# Replacements in a minibinder against glutamyl-tRNA amidotransferase

A phenylalanine is the only aromatic residue in this helical, largely polar site on glutamyl-tRNA amidotransferase from Pseudomonadota. A 64-residue minibinder was modelled against it, and each round made replacements in the parent sequence, the best design up to that point. All structures and binding changes here were computed, not observed in experiments.

Target sequence: MSQELISSIQEEVKISLKSGDKFKASTLRLIVSELKLEEKNKSSELTNEESVTIMARMIKQRKDSITQFESANRLELAQKEKDEIGIIQTFLPEQISDSDLSSLIEEIIKEIGAESIKDMGKVMGALKPKIVGKADPGFASSIVKKLLS

Starting binder: MSLLERFVPRMRRLLREANGDGANFRAAVEDLGRRAEAFRIYKAQNPGAPDEEIIRKMFGRSAQ

Predicted structure:
């Protein structure tokens, strides 16, 4: 449950401060703030799956920012985003690469016999349990939509 | 609904959660600053893009 995760992250803040890694401590504090915000919105503790979803969303936001910073040659800002992603990922399961995700989706489409957009719900229903915390569902749904078009 | 109305509520909530701890507040401000800078870059490069498209890209499927 989320209170155990938050306590673990707060312990990492203490460790980071003792080692002088203020950037890591700052990133960890941001994770705690995001989790606590969602606990307040829900009015209860988060499940592990909910906590992982929030942290995966934090990663996606940073990946999108990297695209913008690199396009504008703001490489110092892009690097800060990359460094934060590395820290957040330590609390998540290993992520599925874009190519592995595409292969998984193709396999599910084949197993279900999905042929068109009308089958999108069936494909997403089979896909979601396999990717929770390992891939962005929105990005995954865009791949499914592309393959079923 | 304006982009500020969608972006500001999340920013305000995050800052309020961090309130009462200066280090948490500073972390939240720095994070939101980079989100805002990425948004400004995207909008400058895509001047015809509707604000809803930019919010979805920068903040996932929903800005709420």
């Amino acid at each position: 449950m989320s209170q155990e995760l938050i306590s673990s992250i707060q312990e990492e803040v203490k460790i980071s401060l003792k080692s002088g890694d203020k950037f890591k401590a700052s990133t960890l504090r941001l994770i705690v703030s995001e989790l606590k915000l969602e606990e307040k919105n829900k009015s209860s503790e988060l499940t592990n799956e909910e906590s992982v979803t929030i942290m995966a969303r934090m990663i996606k936001q940073r990946k999108d920012s990297i695209t913008q910073f690199e396009s504008a040659n703001r490489l110092e800002l892009a690097q800060k985003e990359k460094d934060e992603i590395g820290i957040i990922q330590t609390f998540l399961p290993e992520q599925i690469s874009d190519s592995d995700l595409s292969s998984l989706i193709e396999e599910i489409i084949k197993e279900i016999g999905a042929e068109s957009i009308k089958d999108m719900g069936k494909v997403m229903g089979a896909l979601k349990p396999k990717i929770v915390g390992k891939a962005d569902p929105g990005f995954a749904s865009s791949i499914v939509k592309k393959l079923l078009s | 609904m304006s982009l500020l109305e969608r972006f500001v509520p999340r920013m305000r909530r995050l800052l309020r959660e961090a309130n009462g701890d200066g280090a948490n507040f500073r972390a939240a401000v720095e994070d939101l600053g980079r989100r805002a800078e990425a948004f400004r870059i995207y909008k400058a490069q895509n001047p015809g893009a509707p604000d809803e498209e930019i919010i979805r890209k920068m903040f996932g499927r929903s800005a709420q």

## Round 1: A27V/F59Y

Binder A27, in helix 2, lay against target S26, and F59, in helix 3, grazed target Q61. Predicted affinity was essentially unchanged, and the parent stayed. V27 also reached target L30, and Y59 made a backbone hydrogen bond to Q61, which needs no particular side chain.

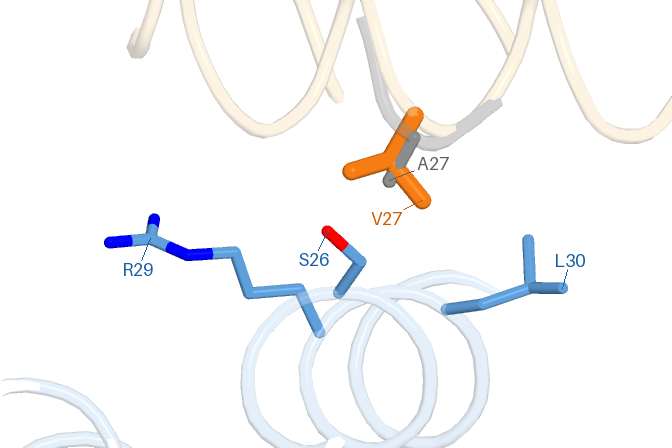
A27V beside target S26, R29 and L30, with the old side chain gray, the new one orange and target residues blue. These views use one predicted model apiece and draw its polar contacts as dashes; the description keeps to bonds found in a majority of the models.

## Round 2: E17P/R35Q

Binder E17, in helix 1, lay along target S33, K36 and L37 and paired with K40. R35, in helix 2, hydrogen-bonded to target S65 and formed a salt bridge with E81, despite the nearby like charge of R62.

The pair was predicted to impair binding severely and was dropped. No reliable pose emerged. Proline can disrupt a helix and glutamine cannot form a salt bridge, so either could have been responsible.

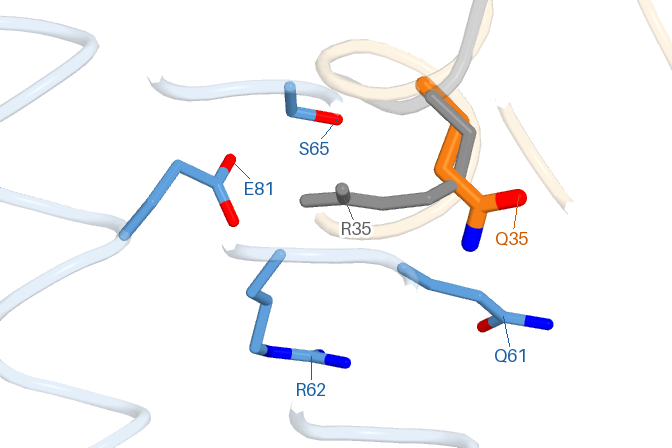
R35Q with target Q61, R62, S65 and E81.

## Round 3: N24Q/E30N

In binder helix 2, N24 rested on target R29 and E30 brushed target S26. Predicted binding hardly moved, so neither replacement was kept. The longer Q24 added hydrogen bonds to the R29 backbone and target S33, while N30 had no stable partner. Exposed hydrogen bonds may gain little because they compete with water.

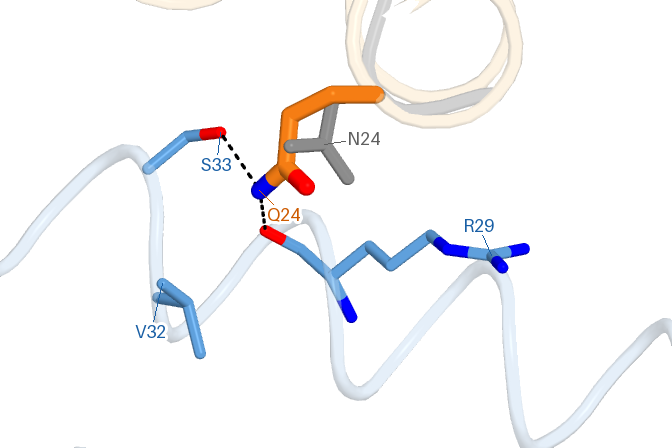
N24Q with target R29, V32 and S33.

## Round 4: Q45K/M58F

Binder Q45, in helix 2, hydrogen-bonded to target S71, and M58, in helix 3, sat against target D64 and Q68. Predicted affinity was higher, and this became the parent sequence.

K45 kept the hydrogen bond, F58 additionally covered target S65, and binder K57 gained a salt bridge to D64. The rigid ring may have seated helix 3 better, although its effect was not separated from the lysine's.

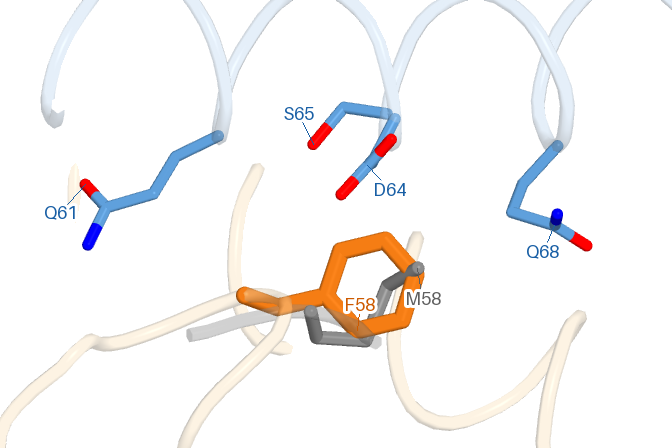
M58F with target Q61, D64, S65 and Q68.

## Round 5: R10N/A38L

Binder R10, in helix 1, formed a salt bridge with target E34, while A38, in helix 2, faced target S65 and F69. The replacements were predicted to weaken binding and were discarded.

N10 made only a hydrogen bond to E34. L38 added target Q68, but binder A27 lost its packing and E17 its salt bridge. The larger leucine may have shifted the binder, or the lost charge may have mattered.

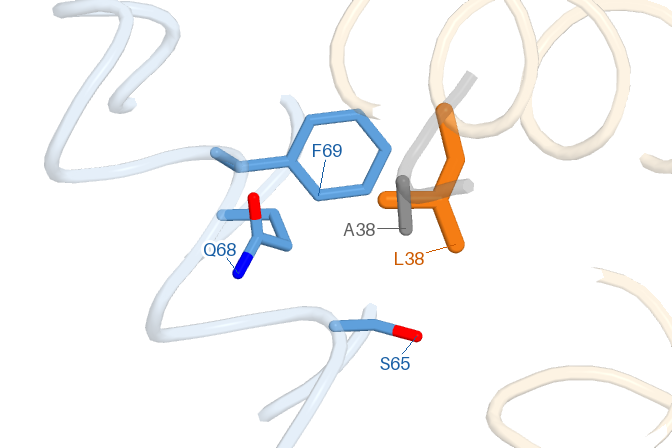
A38L with target S65, Q68 and F69.

## Round 6: A23E/A28Y

Both alanines lay in binder helix 2, A23 against target R29 and A28 just reaching target L30. This variant was predicted to improve binding greatly and became the parent sequence.

The local contacts explained little: E23 packed on R29 without a salt bridge, and Y28 only skimmed L30 and target S33. Helix 1 seemed to resettle, however. Binder L15 and A18 gained target L37 and E17 made a backbone hydrogen bond to target K40, while R10 lost its salt bridge.

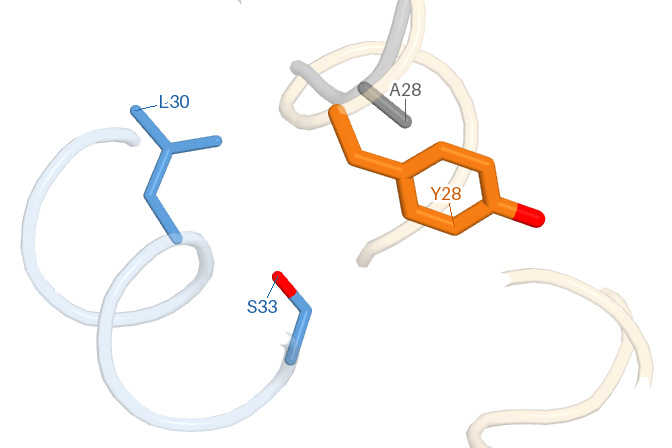
A28Y with target L30 and S33.

## Round 7: E17Y/A38K/F58G/R61I

Binder E17 had its backbone bond to target K40, A38 met target S65, Q68 and F69, and F58 covered target D64, S65 and Q68. R61, in the loop after helix 3, paired with target E34 and E38.

Predicted affinity was far lower, and the parent was retained. The variant could not be placed with confidence. Removing a ring and two salt bridges while forcing lysine into an alanine's space offered several possible causes.

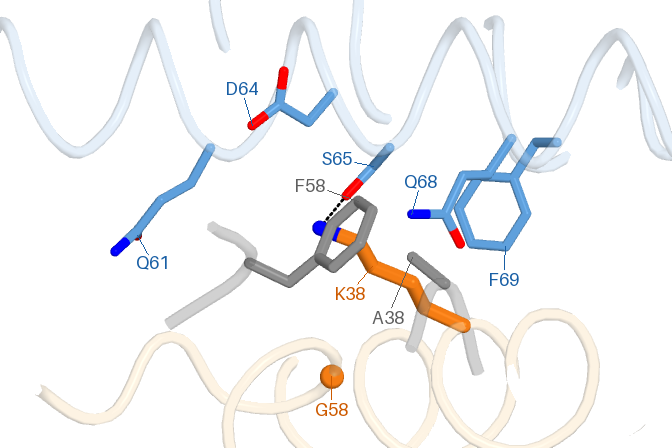
A38K/F58G with target Q61, D64, S65, Q68 and F69.

## Round 8: L14V/E17K/E23L/K57R

Binder L14 lightly touched target L37, E17 bonded to target K40, E23 lay on target R29, and K57 paired with target D64. Together the replacements were predicted to impair binding, and none was kept.

V14 remained marginal, K17 and L23 had no lasting contacts, and R57 touched D64 without a salt bridge. Binder N19 also came off target S33. Losing two acids near the target's K40 and R29 plausibly contributed.

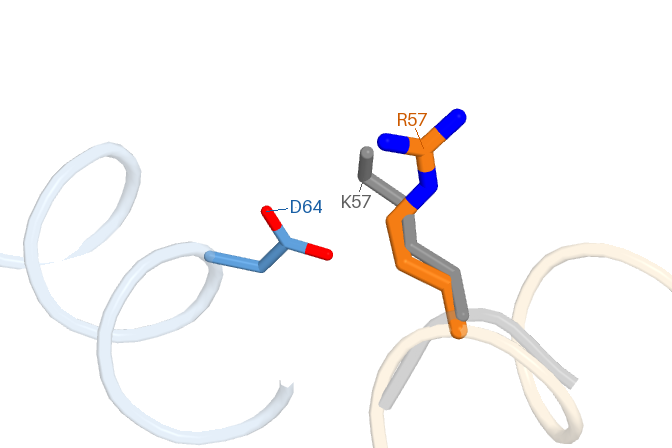
K57R beside target D64.

## Round 9: N24F/Y28A

Binder N24 rested on target R29, and Y28 skimmed target L30 and S33. Predicted affinity was lower, so the parent stood.

F24 spread over target S26, R29 and L30, while A28 barely reached L30. Binder L15 and A18 left target L37, and R13 touched it instead. This rearrangement of helix 1 may have cost more than the ring gained.

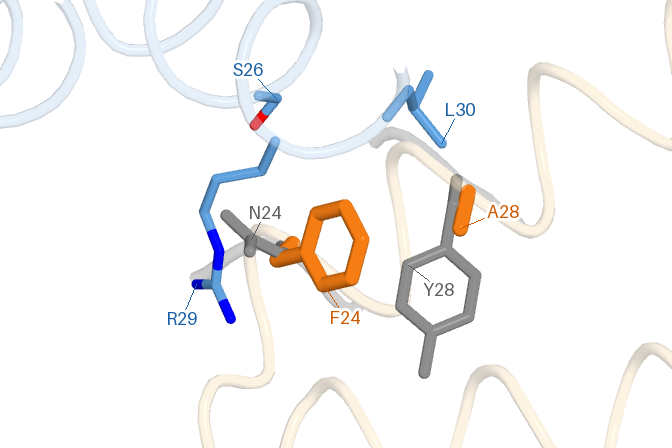
N24F/Y28A with target S26, R29 and L30, the old binder laid onto the new pose.

## Round 10: N24K/R56Q

Binder N24 contacted target R29, whereas R56, in helix 3, had no regular target partner. The pair was predicted to weaken binding sharply and was set aside. There was no dependable pose to inspect. K24 might have been repelled by target R29 and K36, but an indirect effect of Q56 was also possible.

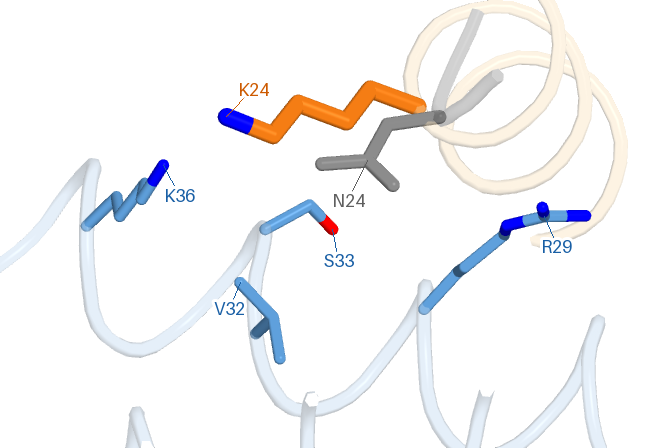
N24K with target R29, V32, S33 and K36, the variant laid onto the parent's pose.

## Round 11: R35N/R56Y

Binder R35 linked target S65 and E81, and R56 made no consistent contact. Predicted affinity was much lower, leaving the parent in place.

The shorter, neutral N35 lost both links and hydrogen-bonded to target Q61. Y56 touched target R57 and G138, and helix 1 lost packing on target L37. The missing E81 salt bridge was a likely cause, though both variants at position 56 had also fared badly.

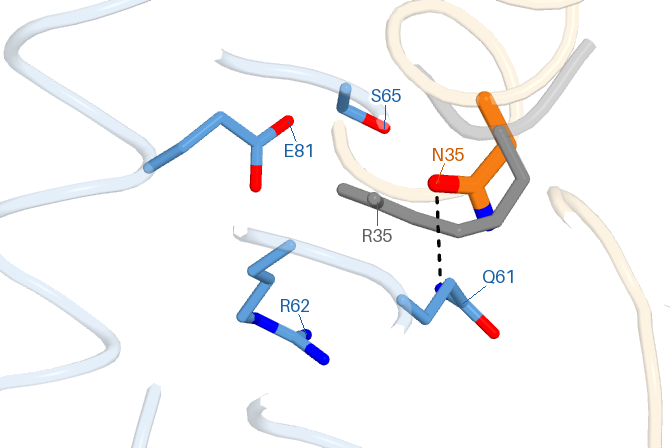
R35N with target Q61, R62, S65 and E81.

## Round 12: R12I/L14K/N24F/Y28A

In binder helix 1, R12 had no steady partner and L14 grazed target L37. N24 lay on target R29, and Y28 skimmed target L30 and S33. The set was predicted to strengthen binding and became the parent sequence.

F24 now packed on target R29 and V32, while I12, K14 and A28 made little or no contact. Binder L15 and A18 stayed on L37. Since N24F/Y28A alone had been unfavorable in the same parent, R12I, L14K or both made the difference, perhaps by altering how helix 1 sat.

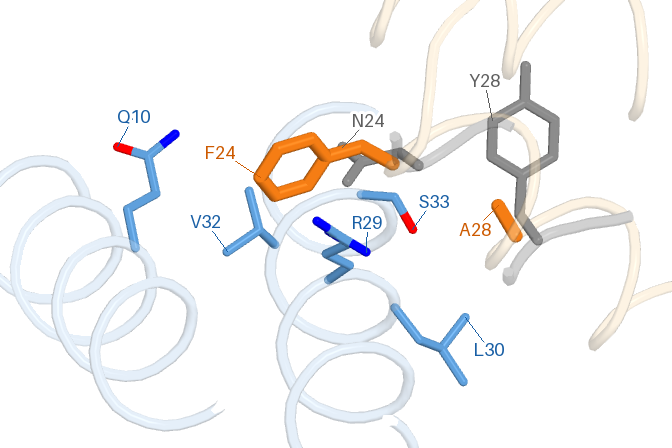
N24F/Y28A with target Q10, R29, L30, V32 and S33.

## Round 13: R35Y/I41F

Binder R35 held target S65 and E81, and I41, further along helix 2, packed against target Q68, F69 and A72. These replacements were predicted to impair binding heavily and were dropped.

Y35 hydrogen-bonded to target R62 and E81 but offered no charge, and F41 traded Q68 for target R74. All three variants lacking R35 had suffered large predicted losses, suggesting that its salt bridge mattered, although each carried a second replacement.

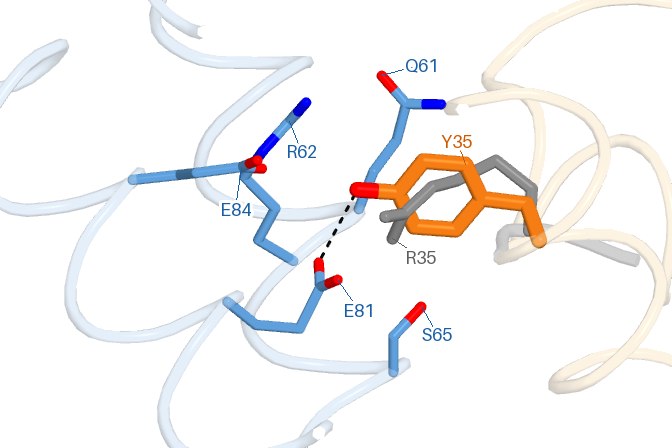
R35Y with target Q61, R62, S65, E81 and E84.

## Round 14: A38P/I41A

Binder A38 and I41 shared target Q68 and F69, with A38 also on S65 and I41 on A72. Predicted affinity was lower, and the parent remained. P38 kept the contacts but may have strained helix 2. A41 only brushed Q68, probably leaving the hydrophobic patch at F69 and A72 poorly covered.

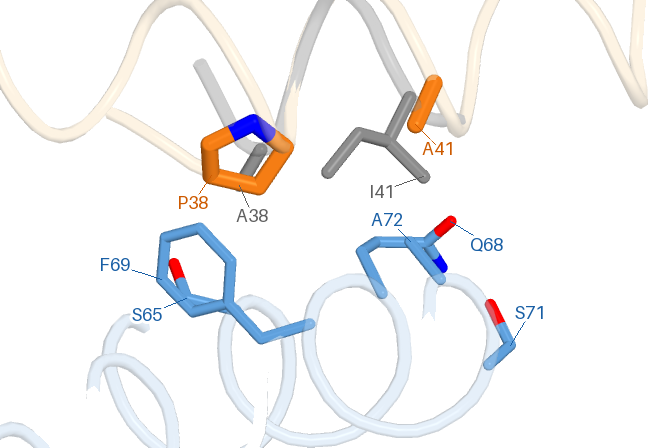
A38P/I41A with target S65, Q68, F69, S71 and A72.

## Round 15: N19T/I41E/F59H/R61Y

Binder N19, in helix 1, hydrogen-bonded to the target S33 backbone and touched K36. I41 covered target Q68, F69 and A72, F59 made a backbone bond to target Q61, and R61 paired with target E34 and E38.

The combination was predicted to weaken binding and was not kept. H59 preserved the backbone bond, but T19 only packed on S33 and Y61 lost both salt bridges. E41 gained one with target R74, apparently too little to offset those losses and a charge beside F69.

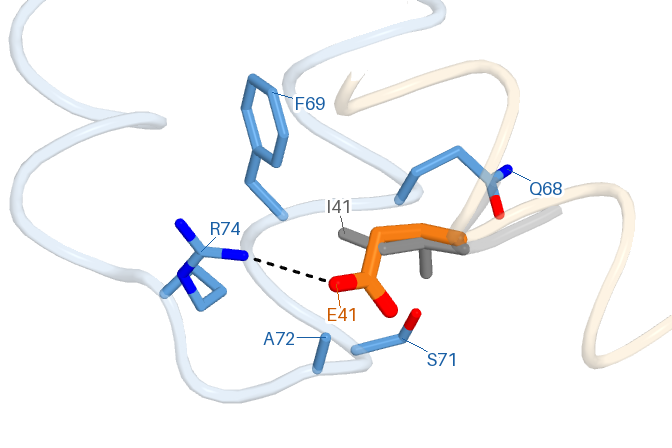
I41E with target Q68, F69, S71, A72 and R74.

## Round 16: L15N/N19R/F24M/A28I

Binder L15 packed on target L37, N19 on target S33 and K36, and F24 on target R29 and V32. A28 barely met target L30 and S33. With all four replaced, predicted affinity was lower, and the parent stayed.

M24 kept the ring's partners, and it and I28 both packed on S33. However, N15 and binder A18 left L37, and R19 only grazed the like-charged K36. A loosened helix 1 was the likeliest explanation.

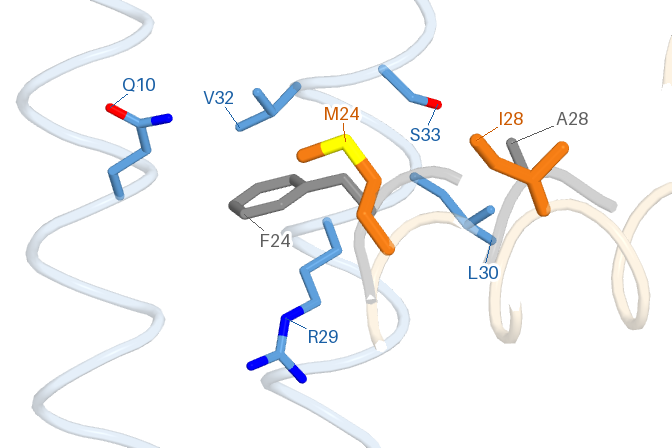
F24M/A28I with target Q10, R29, L30, V32 and S33.

## Round 17: A28D/E37V

Binder A28 lay near target L30 and S33, while E37, in helix 2, packed on target F69 and paired with R74. The pair was predicted to impair binding and was discarded.

V37 kept the F69 contact but lost the salt bridge. D28 hydrogen-bonded to S33 as binder N19 lost its bond to that residue's backbone. Either loss could have accounted for the result.

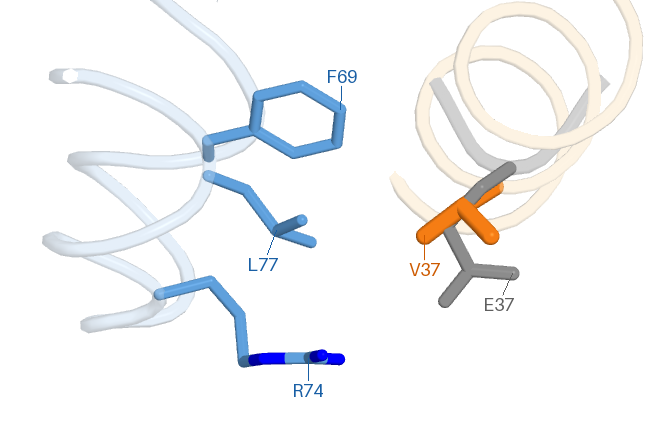
E37V with target F69, R74 and L77.

## Round 18: E30Q/F58I/F59L/R61S

Binder E30 paired with target K80, and R61 with target E34 and E38. F58 covered target D64, S65 and Q68, and F59 made its backbone bond to target Q61. Predicted affinity was lower, so the parent was kept.

L59 retained the backbone bond, but I58 reached only Q68, and Q30 and S61 formed no salt bridges. Reduced packing and lost charge pairs probably both contributed.

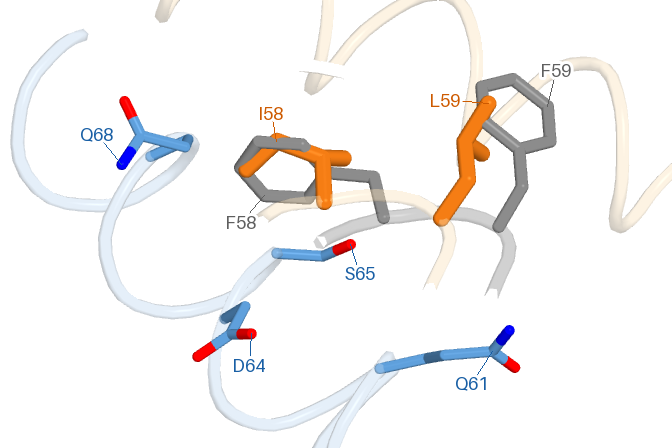
F58I/F59L with target Q61, D64, S65 and Q68.

## The final design and what the target favors

The best design came from round 12 and differed from the start by R12I/L14K/A23E/N24F/Q45K/M58F. Its predicted affinity was far higher than the starting binder's, and its interface was modelled with confidence.

Final binder: MSLLERFVPRMIRKLREANGDGEFFRAAVEDLGRRAEAFRIYKAKNPGAPDEEIIRKFFGRSAQ

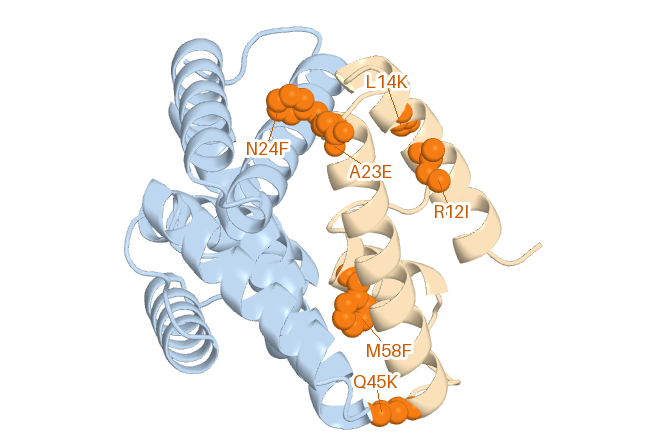
The whole final complex, with the target pale blue, the binder pale orange and side chains differing from the start as orange spheres.

Because replacements came in groups, preferences at single positions remained inferences. The predictions favored complementary charges along binder helix 2, most consistently R35 against target E81. E30 paired with target K80 and E37 with target R74, while D31 and R34, never replaced, paired with target R62 and E81/E84 respectively. Nearer the binder's C-terminus, K57 met target D64, and R61 met target E34 and E38.

For packing, the predictions favored a small A38 and an aliphatic I41 at target F69, an aromatic F58 across target D64, S65 and Q68, and L15 and A18 on target L37. Binder N19 supplied a hydrogen bond to the target S33 backbone. F24 suited target R29 and V32, but was favorable only alongside R12I/L14K.

The predictions argued against proline in the contacting helices, bulk at binder position 38, shrinking positions 41 or 58, positive charge facing target R29, K36 or K40, and trading salt bridges for neutral contacts.